Student: The target is the His-Xaa-Ser system protein HxsD from Gammaproteobacteria.

Target sequence: MHVDKAKKRIAKQVKKGFKGYPQISIEYFGTDASCATVVVVQFTLEEGSEVQEERFASQSDARENETIQTALIKIIDRANAISVIQVPTLTLIK

Starting minibinder sequence: GLLRIRVSAETYERGFEAVEEMEEEGESSISLEISIDASDPEEARRQRQLLKIAVFSIRLLERALGLEPEIYGEPDPEAASVVLEIRRRQ

Predicted starting complex, target first:
């Protein structure tokens, strides 16, 4: 899937806001705002359940990384996520 | 049963197909051995990333379908494979 199509589909899901569970949460991390070197994905099956988490590294900006963006939309689809939350800004790490 | 696959961009689909087959045949479990080709360091790094994505995606699919994943062995940065056992939740 082309990266632009994947980004657009993710953004559409995020724009819908919280609509219940299962929920996917996406947070980008980097040493500066121009390059997300890590994305953290969290999955919550139902309210109050234990969160499942995984990290994916990127040598370039993960927000433009076709492999990562395509994987995110597939994760959302296959987990039957009703809600997709994205932390709106990149979180700076030391 | 045991399914052996080499990691690729389609590893999610292979894992999904294996879970669907298990459900259709009424099997109680299936094992996936997912391996990488470590002969080229740059390619091996890419394949290890695909492996992490595949494992996470398969685990989420199993939870969405009410299955209970179990992973045998700890991921090792030097390991060329990982084995996932997927069991029907009872």

Tutor: All the structures and outcomes here are computed predictions, untested by experiment.

Student: Would A9D likely compromise the binder's hold on the target?

Tutor: Unlikely; the predicted hold stays about the same. Binder position 9 lies in a loop, and the design finds no reliable placement on the target with either alanine or aspartate there. The starting sequence remains our template, the best design so far.

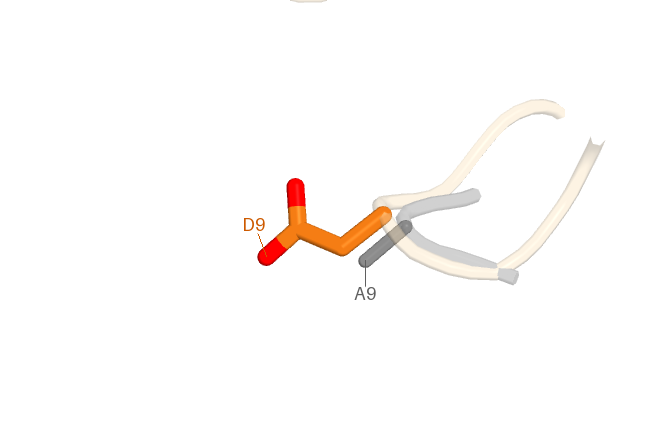
A9D, with the old side chain gray and the new one orange; target residues, blue in these close-ups, are too distant to appear here. In every panel, a dashed line is a polar contact in that particular model; the text goes by what most predictions agree on, which may be fewer bonds.

Student: What's the binding verdict on L60V/A64V?

Tutor: Favorable: predicted binding is far stronger, and this becomes the template. The binder now docks in a defined way, with Val60 in helix 2 against target Phe43 and Ala79, and Val64, a turn along, also against Ala79. Trimming one side chain and enlarging the other plausibly matches this hydrophobic patch, though neither substitution can be credited alone.

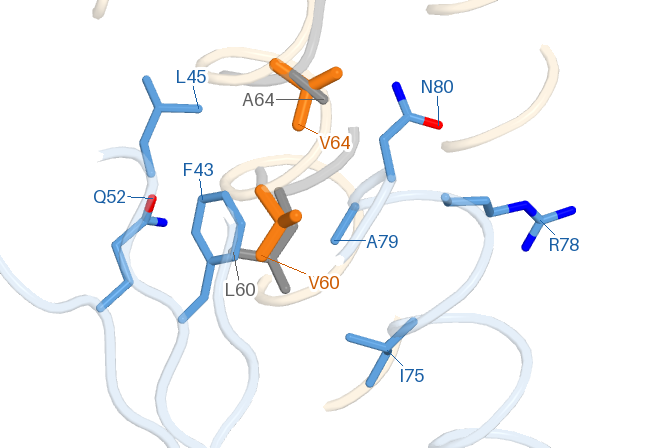
L60V/A64V, with target residues including Phe43, Ile75 and Ala79.

Student: True or false: Y12E/F56I/R59L/V60L binds less tightly than the template.

Tutor: True, far less tightly in the prediction, with no dependable docking. In the template, binder Phe56 lies across target Val41, Gln52, Glu53, Glu54 and Ile75, whereas binder Tyr12 and Arg59 only graze the surface. Losing that ring and restoring the longer Leu60 are both plausible causes.

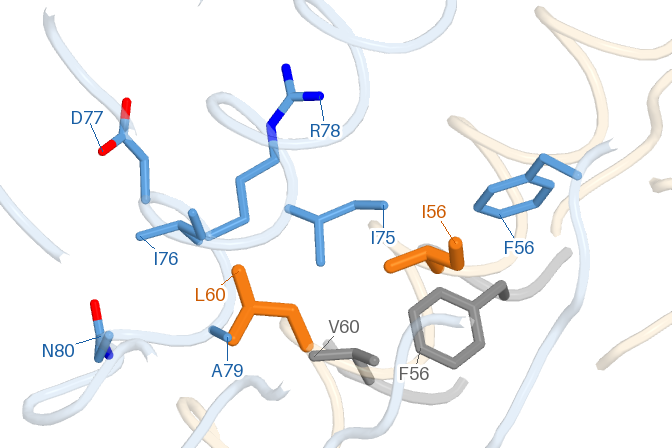
F56I and V60L laid onto the template's pose, near target Phe56, Ile75 and Ala79.

Student: Does F16K/Q49R/R59E/V64A reduce binding?

Tutor: Yes, modelled binding falls sharply, and the placement becomes uncertain. The variant replaces three contacting binder residues: Phe16 in helix 1, which rests on target Arg78; Gln49, which hydrogen bonds to the backbone of target Ala57; and Val64. Lysine beside Arg78 could add repulsion, but these effects cannot be separated.

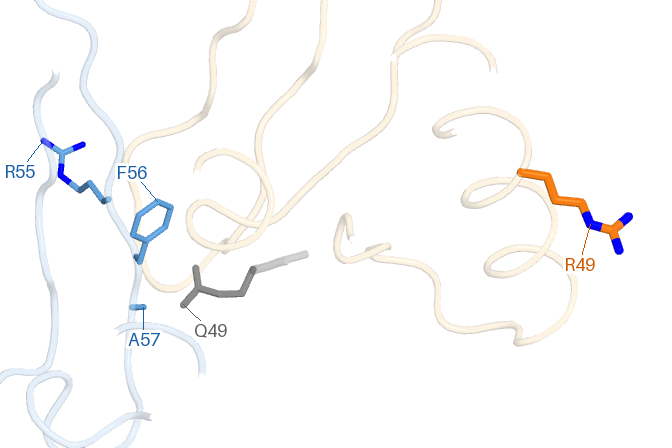
Q49R laid onto the template's pose, beside target Arg55, Phe56 and Ala57.

Student: True or false: Q49L/V60W would outperform the template in binding.

Tutor: False, it is predicted to underperform badly. Binder Trp60 reaches target Val41, Phe43 and Ile75 but leaves Ala79, and Leu49 cannot make glutamine's hydrogen bond. The binder also shifts, losing the salt bridge from its Glu13 to target Arg78. Tryptophan may be too bulky for the original seating.

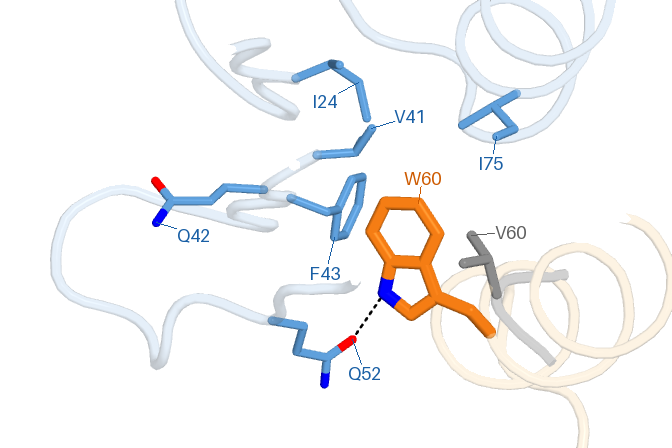
V60W with the old binder laid onto the new pose, near target Val41, Phe43 and Ile75.

Student: Is F56I/L61V better, worse, or the same as the template for binding?

Tutor: Much worse by prediction, with no settled binding mode. Binder Leu61 only brushes target Arg78, so suspicion falls mainly on binder position 56. A branched isoleucine probably cannot cover the target's strands as a flat ring does, although this pair does not isolate that effect.

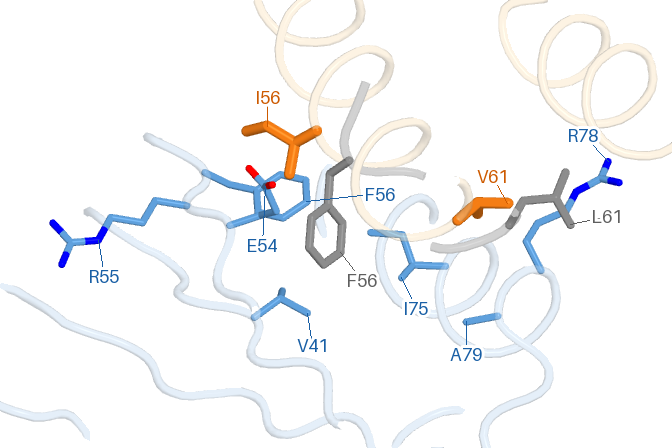
F56I/L61V, with target residues including Val41, Glu54, Ile75 and Arg78.

Student: Would F16K/I53V likely compromise the hold?

Tutor: Yes, the expected hold is far weaker, and no clear docking emerges. Binder Ile53, in helix 2, fits against target Phe56 and Ala71, a space valine may underfill. Binder Lys16 would again bring positive charge toward target Arg78. Either or both could be responsible.

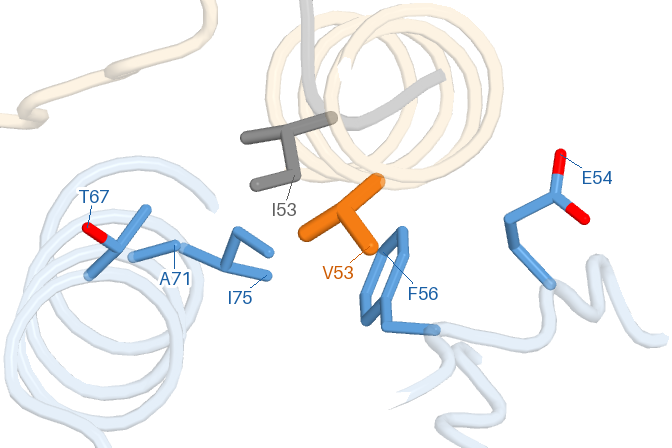
I53V laid onto the template's pose, near target Phe56, Ala71 and Ile75.

Student: What's the verdict on R59L alone?

Tutor: Unfavorable: much weaker computed binding. Both arginine and leucine at this helix 2 position only skim target Gln52, so direct contacts do not explain the drop. Nearby, binder Arg63 loses its contact with target Leu45 and its hydrogen bond to Ser49, but that need not be the cause.

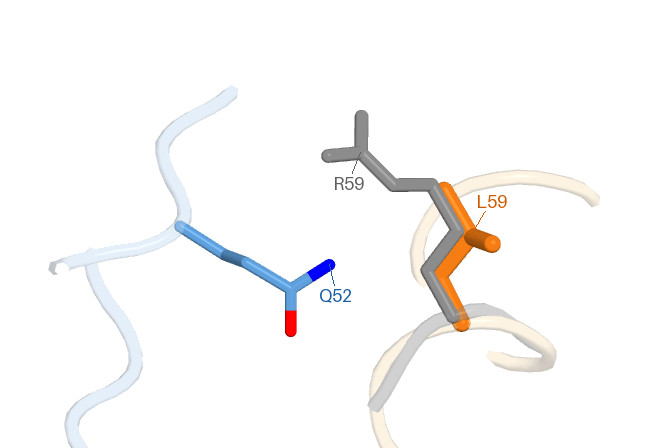
R59L beside target Gln52.

Student: True or false: R45P/F56L binds less tightly than the template.

Tutor: True; it is modelled as far weaker, without a trustworthy placement. Binder Arg45 makes only glancing contact with target Gln59, but proline lacks a backbone amide hydrogen and could disturb helix 2. Leucine at binder position 56 keeps the hydrophobic character while giving up the broad aromatic face.

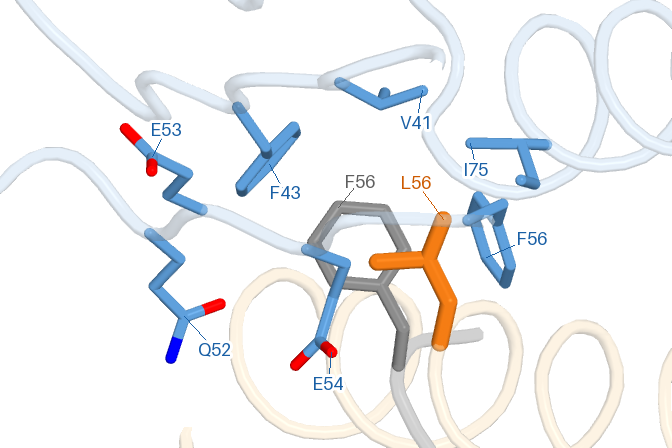
F56L, with target residues including Val41, Gln52, Glu54 and Ile75.

Student: Does F56M/R63V reduce binding?

Tutor: Yes, predicted binding drops steeply, and the docking is unresolved. Besides the ring, this removes binder Arg63, which lies along target Phe43, Leu45 and Gln52 and hydrogen bonds to Ser49, Gln52 and the Glu50 backbone. Valine has neither that reach nor a polar tip, and flexible methionine may be a poor stand-in for phenylalanine.

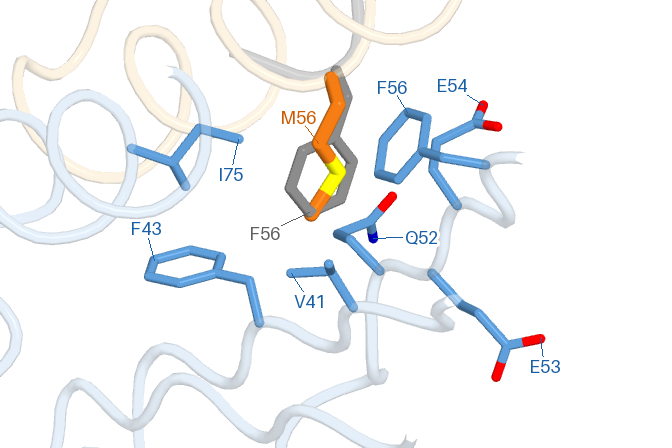
F56M, with target residues including Val41, Phe43, Gln52 and Ile75.

Student: True or false: Q49V/V64Q would outperform the template.

Tutor: False, its expected binding falls far short. Binder Gln64 stays against target Ala79 and adds a hydrogen bond to its backbone, but binder Val49 loses both the bond to target Ala57 and the packing against target Phe56. That loss, or the cost of putting a polar amide on a hydrophobic patch, may outweigh the gain.

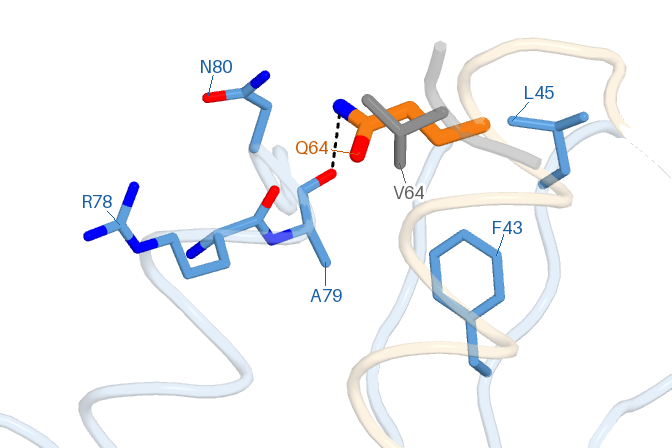
V64Q near target Phe43, Ala79 and Asn80.

Student: Is K52W better, worse, or the same for binding?

Tutor: Far worse in the prediction, with no convincing placement. Binder Lys52, in helix 2, lies against target Glu54 and Phe56, forms a salt bridge with Glu54 and hydrogen bonds to the Arg55 backbone. Tryptophan gives up the charge, and its rigid bulk may simply not fit beside this strand.

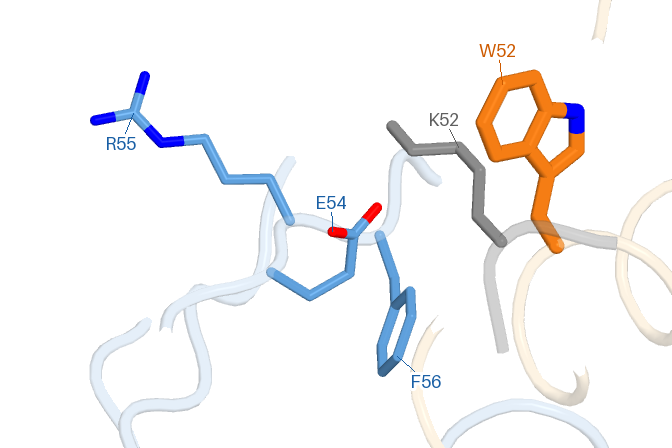
K52W beside target Glu54, Arg55 and Phe56.

Student: Would V64I likely compromise the hold?

Tutor: Yes, the modelled hold weakens. Binder Ile64 touches target Phe43 as well as Ala79, while neighboring binder Arg63 loses its contact with target Leu45 and its hydrogen bonds to Ser49 and Gln52. The extra carbon may crowd this corner, so more contact does not guarantee a better fit.

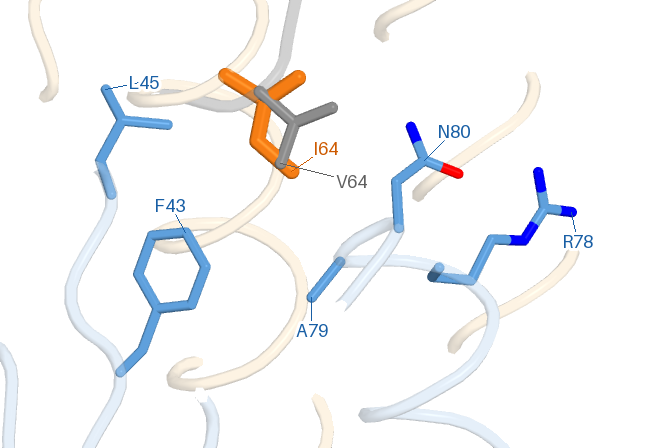
V64I near target Phe43, Leu45 and Ala79.

Student: What's the binding verdict on F16L?

Tutor: Favorable: stronger predicted binding, so Leu16 joins Val60 and Val64 in the template. Like phenylalanine, leucine rests on target Arg78, presumably along its hydrocarbon stem. Binder Arg63 gains a salt bridge to target Glu50, which may help. It also loses the same contacts as with V64I, so those losses alone do not decide the outcome.

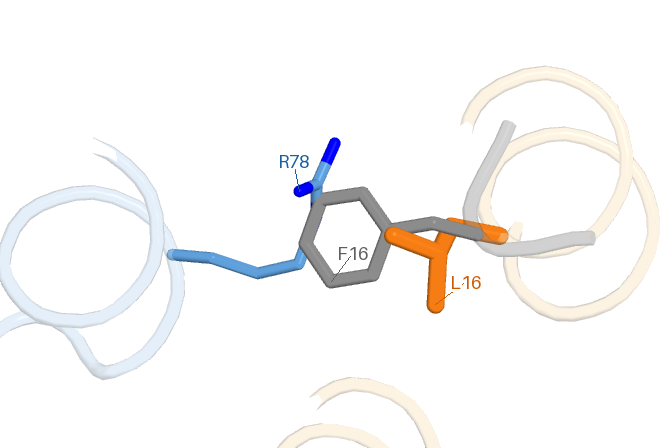
F16L beside target Arg78.

Student: True or false: K52R/I53V/F56A/R63D binds less tightly than this template.

Tutor: True, far less tightly as computed, and no reliable complex forms. Binder Ala56 and Val53 remove hydrophobic bulk from the middle of the interface. Binder Asp63 puts a negative charge where arginine pairs with target Glu50. Arg52 keeps the binder's positive charge there, but its own effect is hidden among the others.

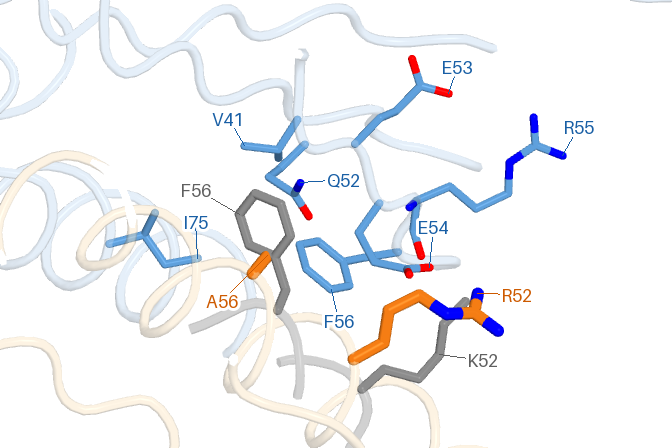
F56A and K52R laid onto the template's pose, near target Val41, Glu54 and Phe56.

Student: Does L2P/L3R/E17D/S57I reduce binding?

Tutor: No, predicted binding increases, and all four substitutions enter the template. In helix 2, Ser57 hardly reaches target Ile75, whereas Ile57 nestles against target Lys74, Ile75 and Arg78. In helix 1, Asp17 makes a salt bridge to Arg78 that Glu17 does not sustain. Binder loop positions 2 and 3 make no lasting contact before or after, so the added packing and charge pairing are the likelier contributors.

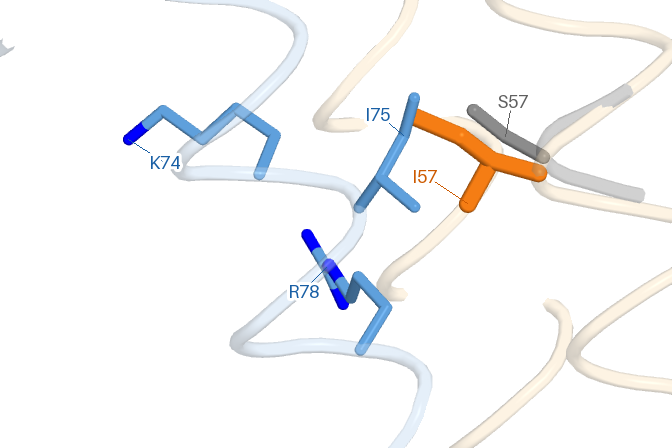
S57I beside target Lys74, Ile75 and Arg78.

Student: True or false: E13K/L16I/I53Q/L61Y would outperform the template.

Tutor: False; modelled binding is far poorer, with no well-defined docking. Binder Glu13 forms a salt bridge with target Lys74, which lysine would probably repel. Binder Gln53 brings a polar group to target Phe56 and Ala71, and both binder leucines that rest on target Arg78 are replaced. No single cause stands out.

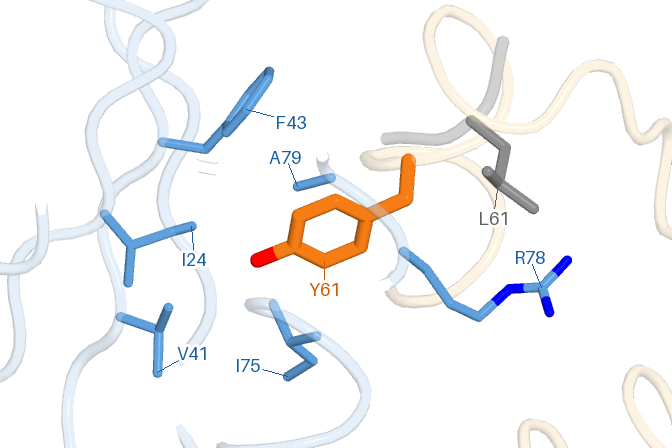
L61Y, with target residues including Phe43, Ile75 and Arg78.

Student: Is K52E/F56Y better, worse, or the same?

Tutor: About the same in predicted binding, so the template stays. Binder Glu52 loses lysine's salt bridge to target Glu54 and its bond to the Arg55 backbone. Binder Tyr56 keeps the ring's packing and adds hydrogen bonds to the backbones of target Phe43 and Gln52. A gain may offset a loss, or both may matter little.

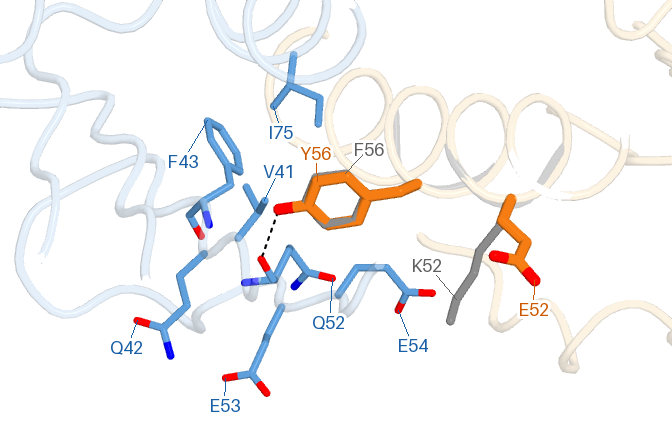
K52E/F56Y near target Phe43, Gln52 and Glu54.

Student: Would L16F/R45A/V60S/R63M likely compromise the hold?

Tutor: Yes, the predicted hold is far weaker. Binder Ser60 still meets target Phe43 but loses Ala79, plausibly being too small and polar. Binder Ala45 and Met63 give up hydrogen bonds to target Gln59 and the Glu50 backbone, respectively, and Phe16 reverses an earlier gain. The damage may well be shared.

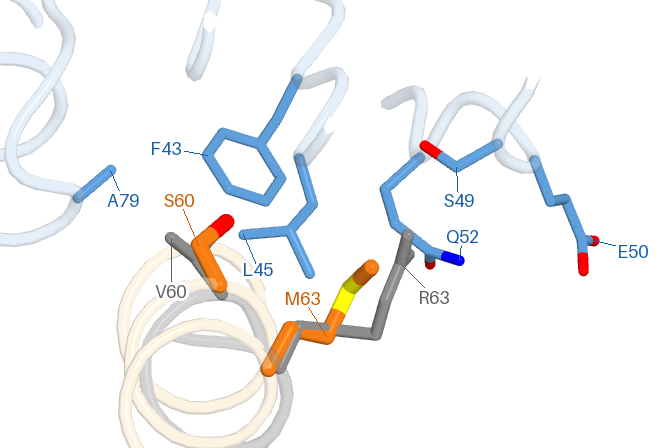
R63M and V60S near target Phe43, Glu50, Gln52 and Ala79.

Student: Which design is best overall?

Tutor: The template carrying L2P/L3R/F16L/E17D/S57I/L60V/A64V. It is predicted to bind far better than the start, with a confidently modelled interface.

Final sequence: GPRRIRVSAETYERGLDAVEEMEEEGESSISLEISIDASDPEEARRQRQLLKIAVFIIRVLERVLGLEPEIYGEPDPEAASVVLEIRRRQ

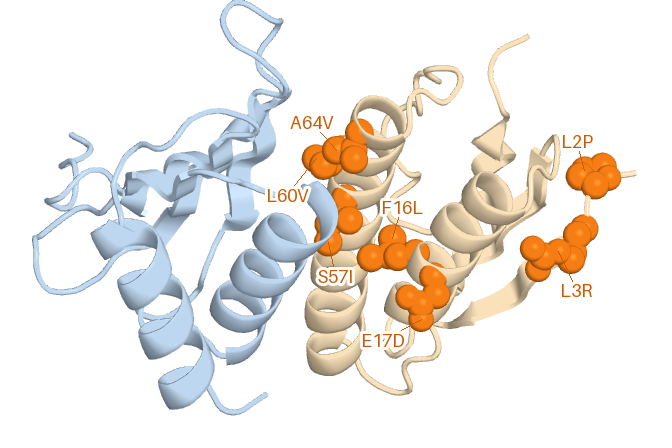
The final complex, with the target pale blue, the binder pale orange and side chains that differ from the start as orange spheres.

Student: What does this target want from a binder?

Tutor: The predictions favor a closely sized hydrophobic face on helix 2. At its center, binder position 56 carries an aromatic ring across target Val41, Ile75 and the strand around Glu54: phenylalanine, or tyrosine at least alongside K52E. Binder Ile53 covers target Phe56 and Ala71, binder Ile57 meets target Lys74, Ile75 and Arg78, and valines at 60 and 64 fit target Phe43 and Ala79.

Around that core, they favor complementary polar groups. Binder Glu13, Asp17 and Glu20 pair with target Lys74 or Arg78, while binder Leu16 and Leu61 lie against that arginine. Binder Gln49, Lys52 and Arg63 hydrogen bond to the target's backbone, and binder Arg45 to target Gln59. Binder Arg59 is preferred over leucine for unclear reasons.

The single substitutions also argue against tryptophan at binder position 52 and isoleucine at 64. Less certainly, because they come in combinations, the predictions disfavor a nonaromatic residue at 56, larger or polar residues at 60, replacing Gln49, and positive charges facing target Lys74 and Arg78.